The starting design was a 63-residue minibinder, modelled with two helices and its N-terminal tail lying against a YgjP-like metallopeptidase domain-containing protein.

Target sequence: MKTLMIFGQNSEVIEQKSDRDSLEFRDNKIFITSYERDPGFLLREFLEDLLYTQLSEIYEEIRGEGKIDVFGNLDFEVVEKIDGRRERIAKLKGNKIIVKLSAVALPKGALKYVIAHEMAHILTKKHTKKFWKIVETIYPEFKAGLRDFMEYGKVASGVL

Starting binder: MDFLDMLEDALKQAENDAPEMIEKAIELVKMANKAGIKMPKKVMKLAKKFLRKHGLSKYLKKR

Here is the predicted structure of the unmutated complex.
């Protein structure tokens, strides 16, 4: 049995041969039907789109709350690796938040914390009192999201 | 986003006796211990100094 964590929940991966290439995600199960395409590639495409869509939805929710108006239009890019001195799950580059694909394993509250964290870096580079005040303004319940990030990041990636 | 950068920044700012940053540093040390995160030597030095200064050396022994 193959499993994969998606938004904090274990999902079963079920592979089948058929006369078409498709992927369905329902009831915490991923059904991959492969014919001409590699199942691994189908899965990666799906996870990239799923994560991108979820990140975009969270950002639009934050914007709709109207608490901070200075960020403009942010976009997202999902990547397999982020270069740097230390292991990173996300980073801000210009008007884009670069997010590792492995972040798809995180609960949605933890993803919201990641977004709020990178948004705060638009205004300040160091994790000072000002930084945390901005994070709290964007996401008042951020402490639960940070706790989830710490808990699920280890499970999803093995080590933060 | 990098948890170790958050911890390092909090520890450095707690050295200046900023009350909110002392509280944040304690919170982040507790999270690191619970998550089993291995600290680089640089961060460990800061954490040891911080914990000893504030009478919190017990959090070093859980590692």
């Amino acid at each position: 049995m193959k499993t994969l964590m998606i938004f904090g929940q274990n999902s079963e991966v079920i592979e089948q041969k058929s006369d078409r290439d498709s992927l369905e995600f329902r009831d915490n199960k991923i059904f991959i039907t492969s014919y001409e395409r590699d199942p691994g590639f189908l899965l990666r495409e799906f996870l990239e789109d799923l994560l991108y869509t979820q990140l975009s939805e969270i950002y639009e929710e934050i914007r709709g709350e109207g608490k901070i108006d200075v960020f403009g239009n942010l976009d997202f890019e999902v990547v397999e690796k982020i270069d740097g001195r230390r292991e990173r799950i996300a980073k801000l580059k210009g008007n884009k938040i670069i997010v590792k694909l492995s972040a798809v394993a995180l609960p949605k509250g933890a993803l919201k914390y990641v977004i709020a964290h990178e948004m705060a870096h638009i205004l300040t580079k160091k994790h000072t009192k000002k930084f945390w005040k901005i994070v709290e303004t964007i996401y008042p319940e951020f402490k639960a999201g940070l706790r989830d990030f710490m808990e699920y990041g280890k499970v999803a990636s093995g080590v933060l | 986003m990098d948890f170790l950068d958050m911890l390092e920044d909090a520890l450095k700012q707690a050295e200046n006796d900023a009350p909110e940053m002392i509280e944040k540093a304690i919170e982040l040390v507790k999270m690191a211990n619970k998550a089993g995160i291995k600290m680089p030597k640089k961060v460990m030095k800061l954490a040891k100094k911080f914990l000893r200064k504030h009478g919190l050396s017990k959090y070093l022994k859980k590692r």

The binder's M1 nestled among target I89, Y113, V114, H117 and F149, with backbone hydrogen bonds to A90 and E118. Its first helix presented acidic side chains to target R85 and R86 and continued past H127, while its second crossed W132, L146 and M150. Residues numbered above 63 always belong to the target.

All structures and binding outcomes here were computed, not measured. Each variant was compared with the baseline, the best design up to that point.

## Variant 1: M6S + E27Y

In the first helix, M6 lay against target H117, H127 and W132; in the second, E27 only grazed K143. With M6S + E27Y, predicted affinity decreased sharply, and no reliable pose emerged. Serine is probably too short and polar to fill the space among those rings, although the tyrosine may have contributed.

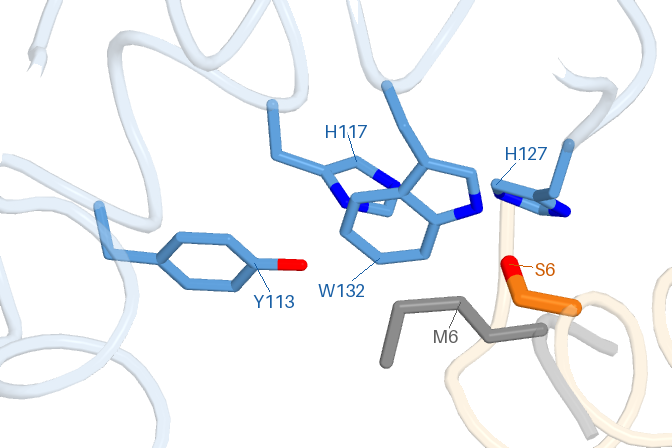
M6S overlaid on the earlier pose near Y113, H117, H127 and W132, with the old side chain gray, the new one orange and target residues blue. Each close-up shows one of several predicted models, with close polar atoms joined by dashes; the discussion ignores those that don't recur across predictions.

## Variant 2: D5N + D9N

D5 formed salt bridges with target R85 and R86, and D9 hydrogen-bonded to H127 and its backbone. D5N + D9N was predicted to bind far more weakly, with its placement uncertain. Asparagine keeps aspartate's size but drops its charge, so negative charge at one or both positions likely mattered on this basic surface.

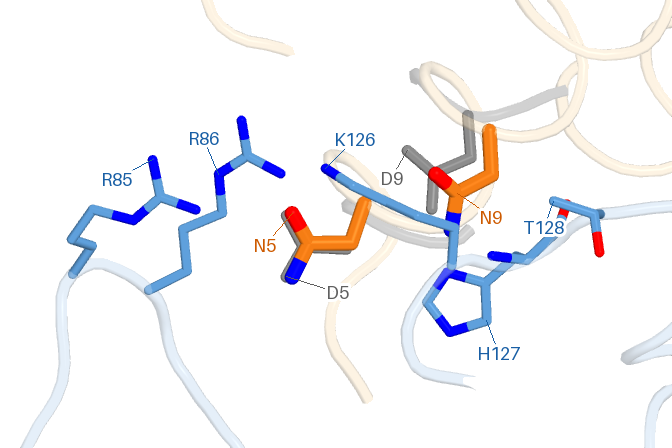
D5N + D9N overlaid on the earlier pose near target R85, R86, K126, H127 and T128.

## Variant 3: E27R + L28Y

These second-helix neighbours made only glancing contact, E27 with target K143 and L28 with L146. The modelled interface deteriorated greatly with E27R + L28Y, leaving no trustworthy pose. Arginine may have been repelled by K143, or tyrosine may have crowded the helix.

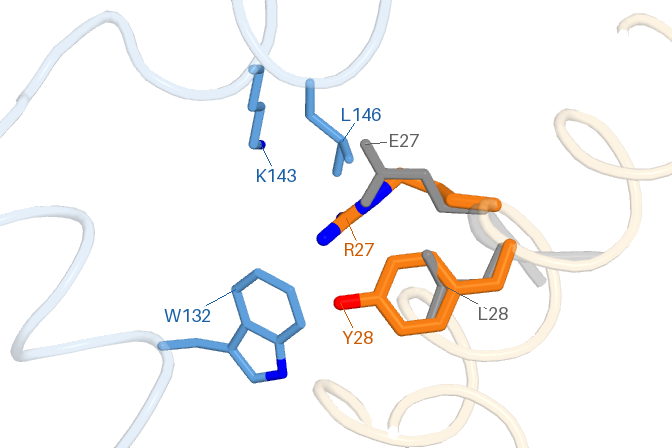
E27R + L28Y overlaid on the earlier pose near target W132, K143 and L146.

## Variant 4: K24I + M39Y

K24, in the second helix, rested on target W132, while loop residue M39 had no persistent target contact. Predicted binding was stronger with K24I + M39Y, which became the baseline. I24 still met W132, and Y39 had no steady partner. Isoleucine plausibly suited the tryptophan by offering a nonpolar surface without a charge to bury, but this pair could not divide the credit.

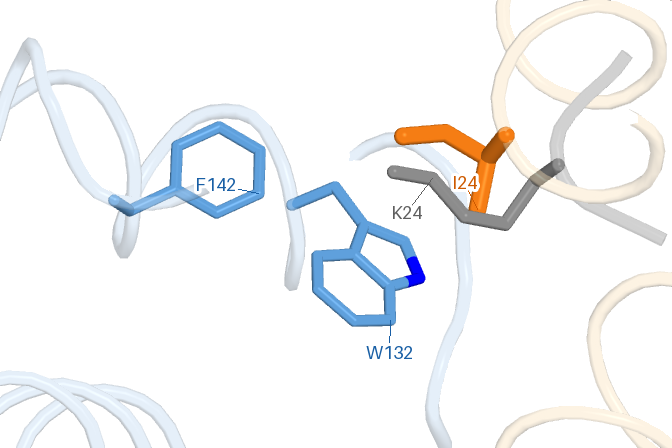
K24I beside target W132 and F142.

## Variant 5: A14D + A35K

Loop residue A14 made no lasting target contact, and A35, in the second helix, brushed M150 and K154. With A14D + A35K, predicted affinity increased, and both swaps were carried forward.

K35 formed a salt bridge with target E151, while D14 remained unengaged. The pose also shifted: binder D2 and D5 gained salt bridges with R88, F3 reached F149, and M21 left T128 and K129. The new charge pairs and the repositioning may all have helped.

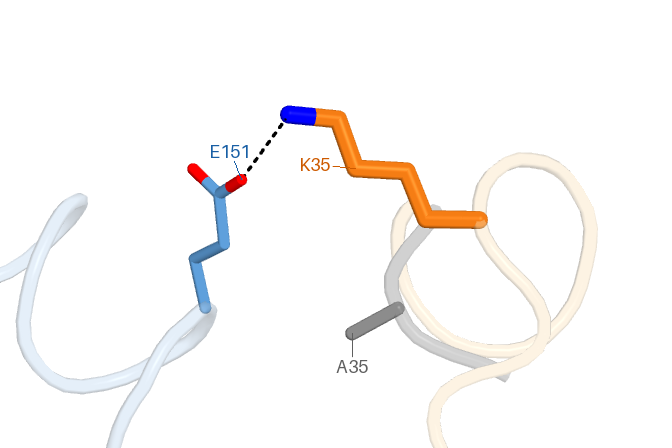
A35K beside target E151, with the old binder overlaid on the new pose.

## Variant 6: L4Y + I24Q

L4, in the first helix, leaned on target R85, and I24 now touched W132, L146 and M150. L4Y + I24Q was predicted to bind much more weakly. Y4 retained R85, but Q24 lost W132 while keeping its other partners. A polar amide on this hydrophobic patch was the likelier cause, though it was not tested alone.

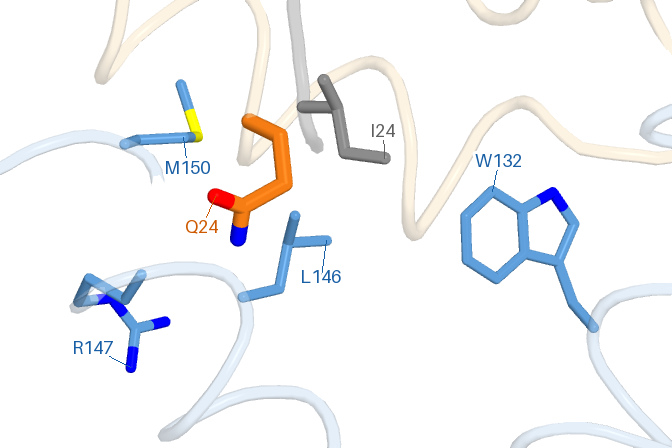
I24Q among target W132, L146, R147 and M150.

## Variant 7: F3I + M31E

F3, in the first helix, sat against target L146, F149 and M150; M31, in the second, lay along R147, M150 and E151. Predicted binding was far weaker with F3I + M31E. I3 merely skimmed M150 and V159. E31 paired with K154, but the E23–K143 and K35–E151 salt bridges disappeared. The new charge pair apparently could not repay the lost packing and bridges.

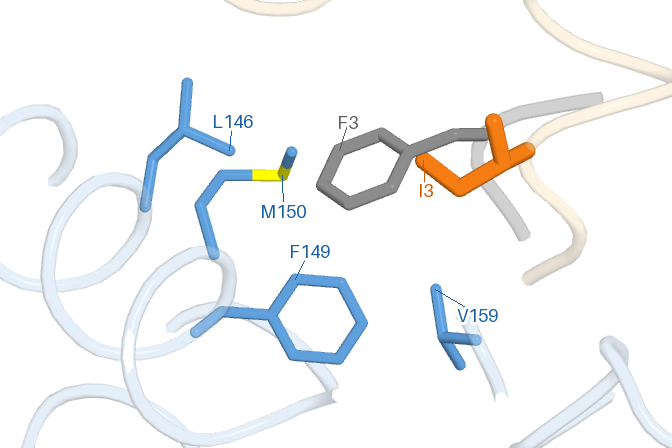
F3I near target L146, F149, M150 and V159.

## Variant 8: M6N + I37H

M6 occupied its site among target H117, H127 and W132, and loop residue I37 touched E151. M6N + I37H brought a steep decrease in predicted affinity and an unreliable pose. As in variant 1, a shorter polar residue had replaced M6, strengthening the case for a long nonpolar side chain there, although each test included another swap.

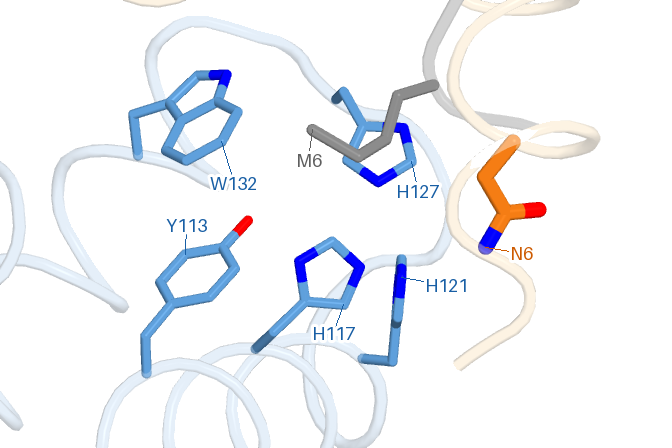
M6N among target Y113, H117, H121, H127 and W132.

## Variant 9: Q13D

Q13, late in the first helix, was only lightly in touch with target H127 and T128. Q13D left predicted binding essentially unchanged and was not retained. D13 had no steady partner, while binder D2 picked up E87. The glutamine's marginal contacts seem to have been dispensable.

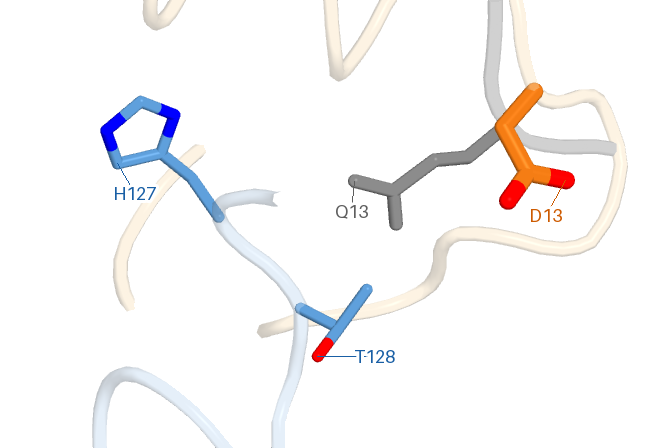
Q13D near target H127 and T128.

## Variant 10: E8D + I24Y

E8, in the first helix, no longer engaged the target, whereas I24 spanned W132, L146 and M150. The modelled interface deteriorated with E8D + I24Y. D8 made no lasting contact, and binder D9 lost its packing against K126. Y24, like Q24, kept L146 and M150 but gave up W132, suggesting that isoleucine's compact shape fitted better than a large ring.

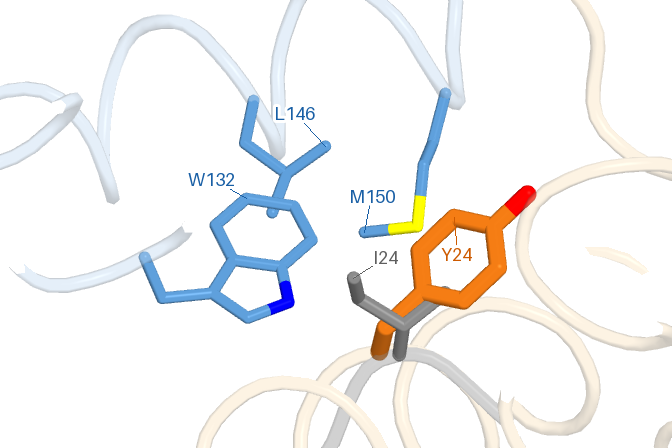
I24Y among target W132, L146 and M150.

## Variant 11: F3L + E23H

F3 contacted target L146, F149 and M150, and second-helix E23 formed a salt bridge with K143. F3L + E23H was predicted to bind more weakly. L3 reached only F149, H23 found no partner, and binder I24 slipped off M150. Reduced nonpolar coverage, the missing salt bridge or both could explain the decline.

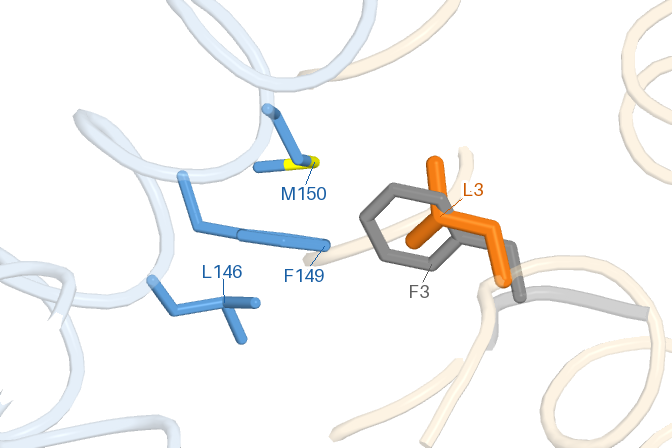
F3L near target L146, F149 and M150.

## Variant 12: D9W + M31Y

D9 hydrogen-bonded to target H127 and now also formed a salt bridge with K126; M31 lay along R147, M150 and E151. Predicted affinity decreased drastically with D9W + M31Y, and the binder could not be placed with confidence. Tryptophan cannot reproduce a carboxylate's interactions, and either bulky ring might have obstructed the fit.

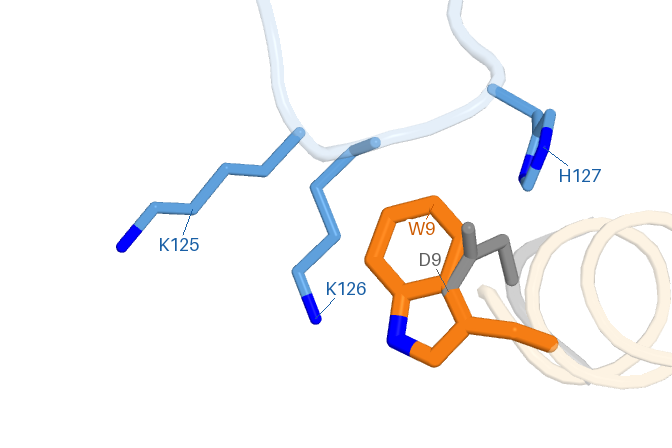
D9W overlaid on the earlier pose near target K125, K126 and H127.

## Variant 13: F3Y + L4D

F3 covered target L146, F149 and M150, while its neighbour L4 rested on R85. For F3Y + L4D, predicted binding was weaker. Y3 lost L146, D4 formed no bridge with the nearby arginines, and binder I24 lost M150. The added hydroxyl may have fitted the hydrophobic patch poorly, but the loss of leucine could also have mattered.

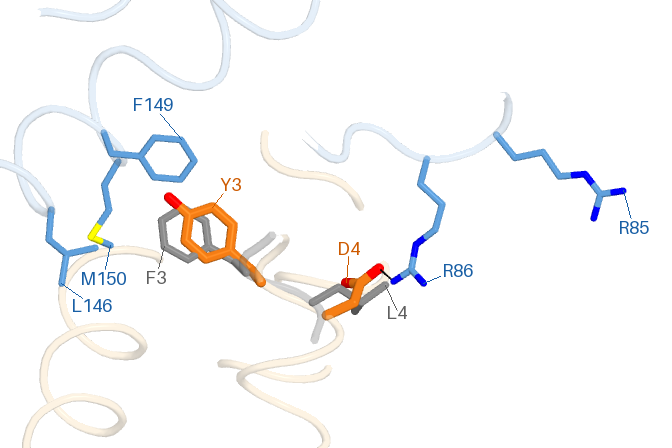
F3Y + L4D near target R85, R86, L146, F149 and M150.

## Variant 14: D17V

D17, in the loop between the helices, only brushed target K129. The D17V variant was predicted to bind more tightly and became the baseline. V17 was just as peripheral, though binder Q13 regained contact with T128. The contacts offer little explanation; valine may have altered the loop's preferred shape.

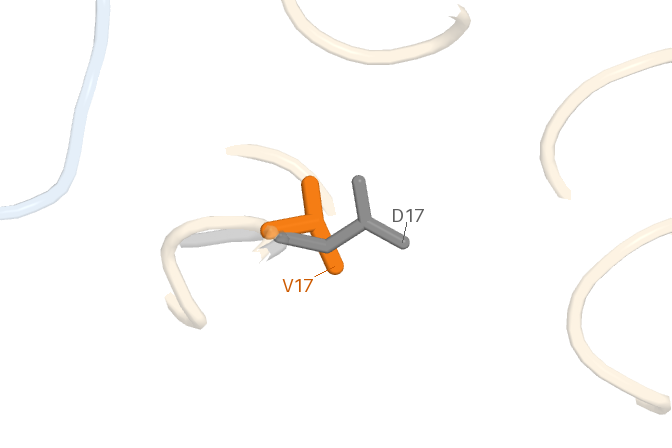
D17V, with no target residue close enough to be drawn.

## Variant 15: K30Y

K30, in the second helix, had no regular contact with the target. Predicted affinity held about level with K30Y, and the baseline stood. Y30 was equally unengaged, consistent with a position outside the interface. Binder M31 lost R147 and K38 lost its backbone hydrogen bond to K154, apparently at little cost.

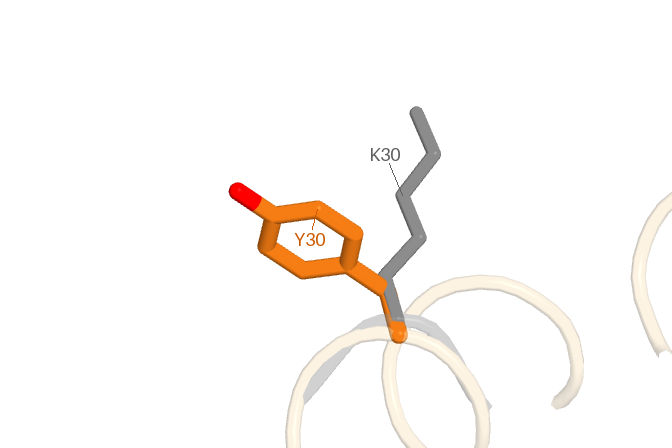
K30Y, with no target residue near enough to appear.

## Variant 16: V17D + Y39M

V17 grazed target K129, while Y39 by now lay against M150 and hydrogen-bonded to its backbone. Restoring the original residues with V17D + Y39M made predicted binding far weaker and the pose doubtful.

This sequence differed from variant 5, which had a well-defined pose, only at position 39. That points to the tyrosine as important in this background, probably because methionine cannot supply its hydroxyl hydrogen bond.

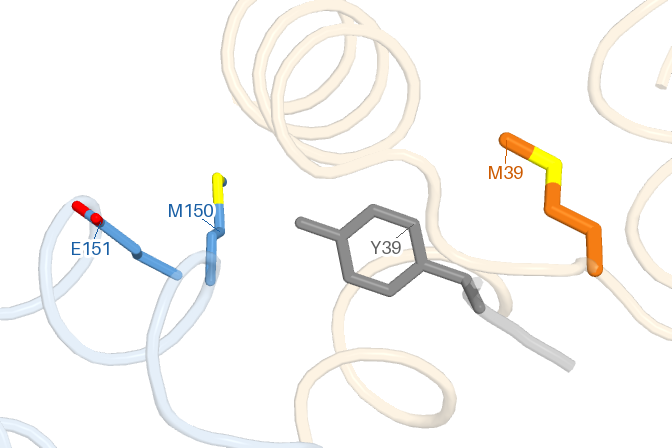
Y39M overlaid on the earlier pose near target M150 and E151.

## Variant 17: N16L + A18N

In the connecting loop, N16 skimmed target K129, and A18 sat against K129 and W132. The modelled interface deteriorated severely with N16L + A18N. L16 had no steady contact, and N18 traded alanine's packing for a hydrogen bond to the H127 backbone. Binder V17 gained a backbone hydrogen bond to K129, but D2 lost its bridge to R88. The new hydrogen bonds seemingly did not compensate for the disturbed fit.

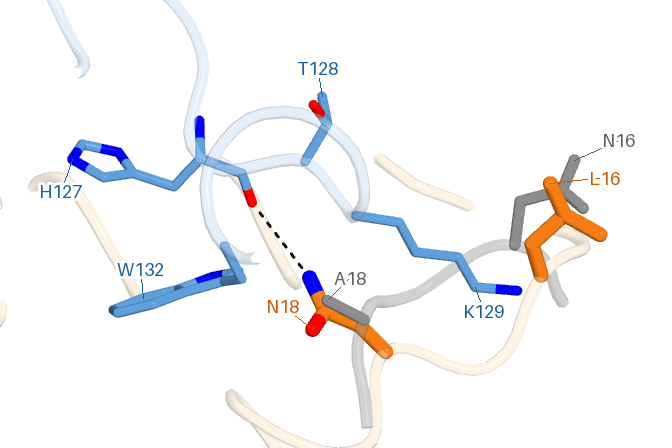
N16L + A18N near target H127, T128, K129 and W132.

## Variant 18: L4F + K12E

In the first helix, L4 now made only faint contact with target R85, and K12 had no steady partner. L4F + K12E was predicted to bind about as tightly as the baseline and was not kept. F4 settled against R85, and E12 formed a salt bridge with K126. Such contacts may add little at the edge of an interface, where water competes for them.

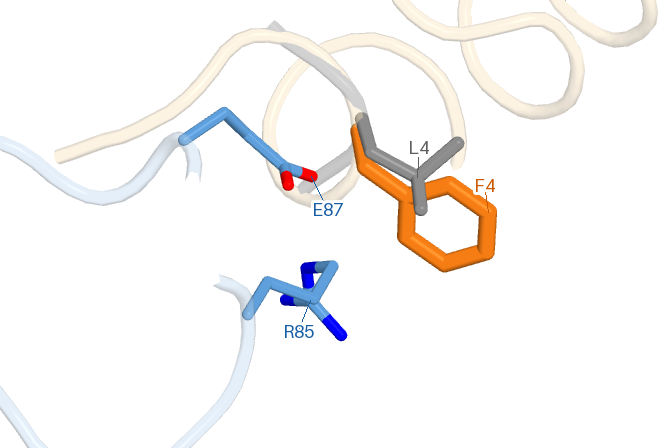
L4F near target R85 and E87.

## What this target wants

The best design overall was variant 14, carrying A14D + D17V + K24I + A35K + M39Y. Its modelled interface was confident, and it was predicted to bind far more tightly than the starting design.

Final binder: MDFLDMLEDALKQDENVAPEMIEIAIELVKMANKKGIKYPKKVMKLAKKFLRKHGLSKYLKKR

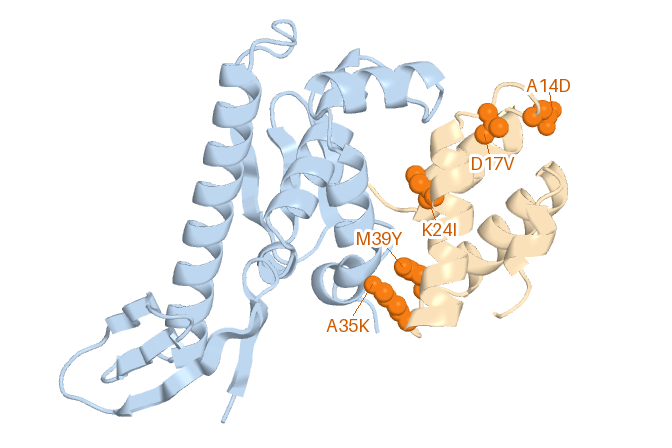
The final complex, with the target pale blue, the binder pale orange and side chains that differ from the start shown as orange spheres.

Most swaps came in pairs, so these preferences are largely inferences. The predictions favor a nonpolar core on the binder: phenylalanine at 3 against target F149 and M150, methionine at 6 among H117, H127 and W132, and isoleucine at 24 across W132, L146 and M150. They also favor a small residue at 18 and methionine at 31. M1 stayed anchored near Y113 and H117 but was never varied.

Around that core, the predictions favor complementary polar groups: aspartate at 5 facing target R85 and R88, aspartate at 9 facing K126 and H127, glutamate at 23 for K143, lysine at 35 for E151, and tyrosine at 39 to reach the M150 backbone. Valine was preferred to aspartate at 17, while positions 13 and 30 tolerated the swaps tried.

The modelled results argue against shrinking or adding polarity to the core, neutralizing the first helix's aspartates, and giving up close packing for an extra salt bridge or hydrogen bond.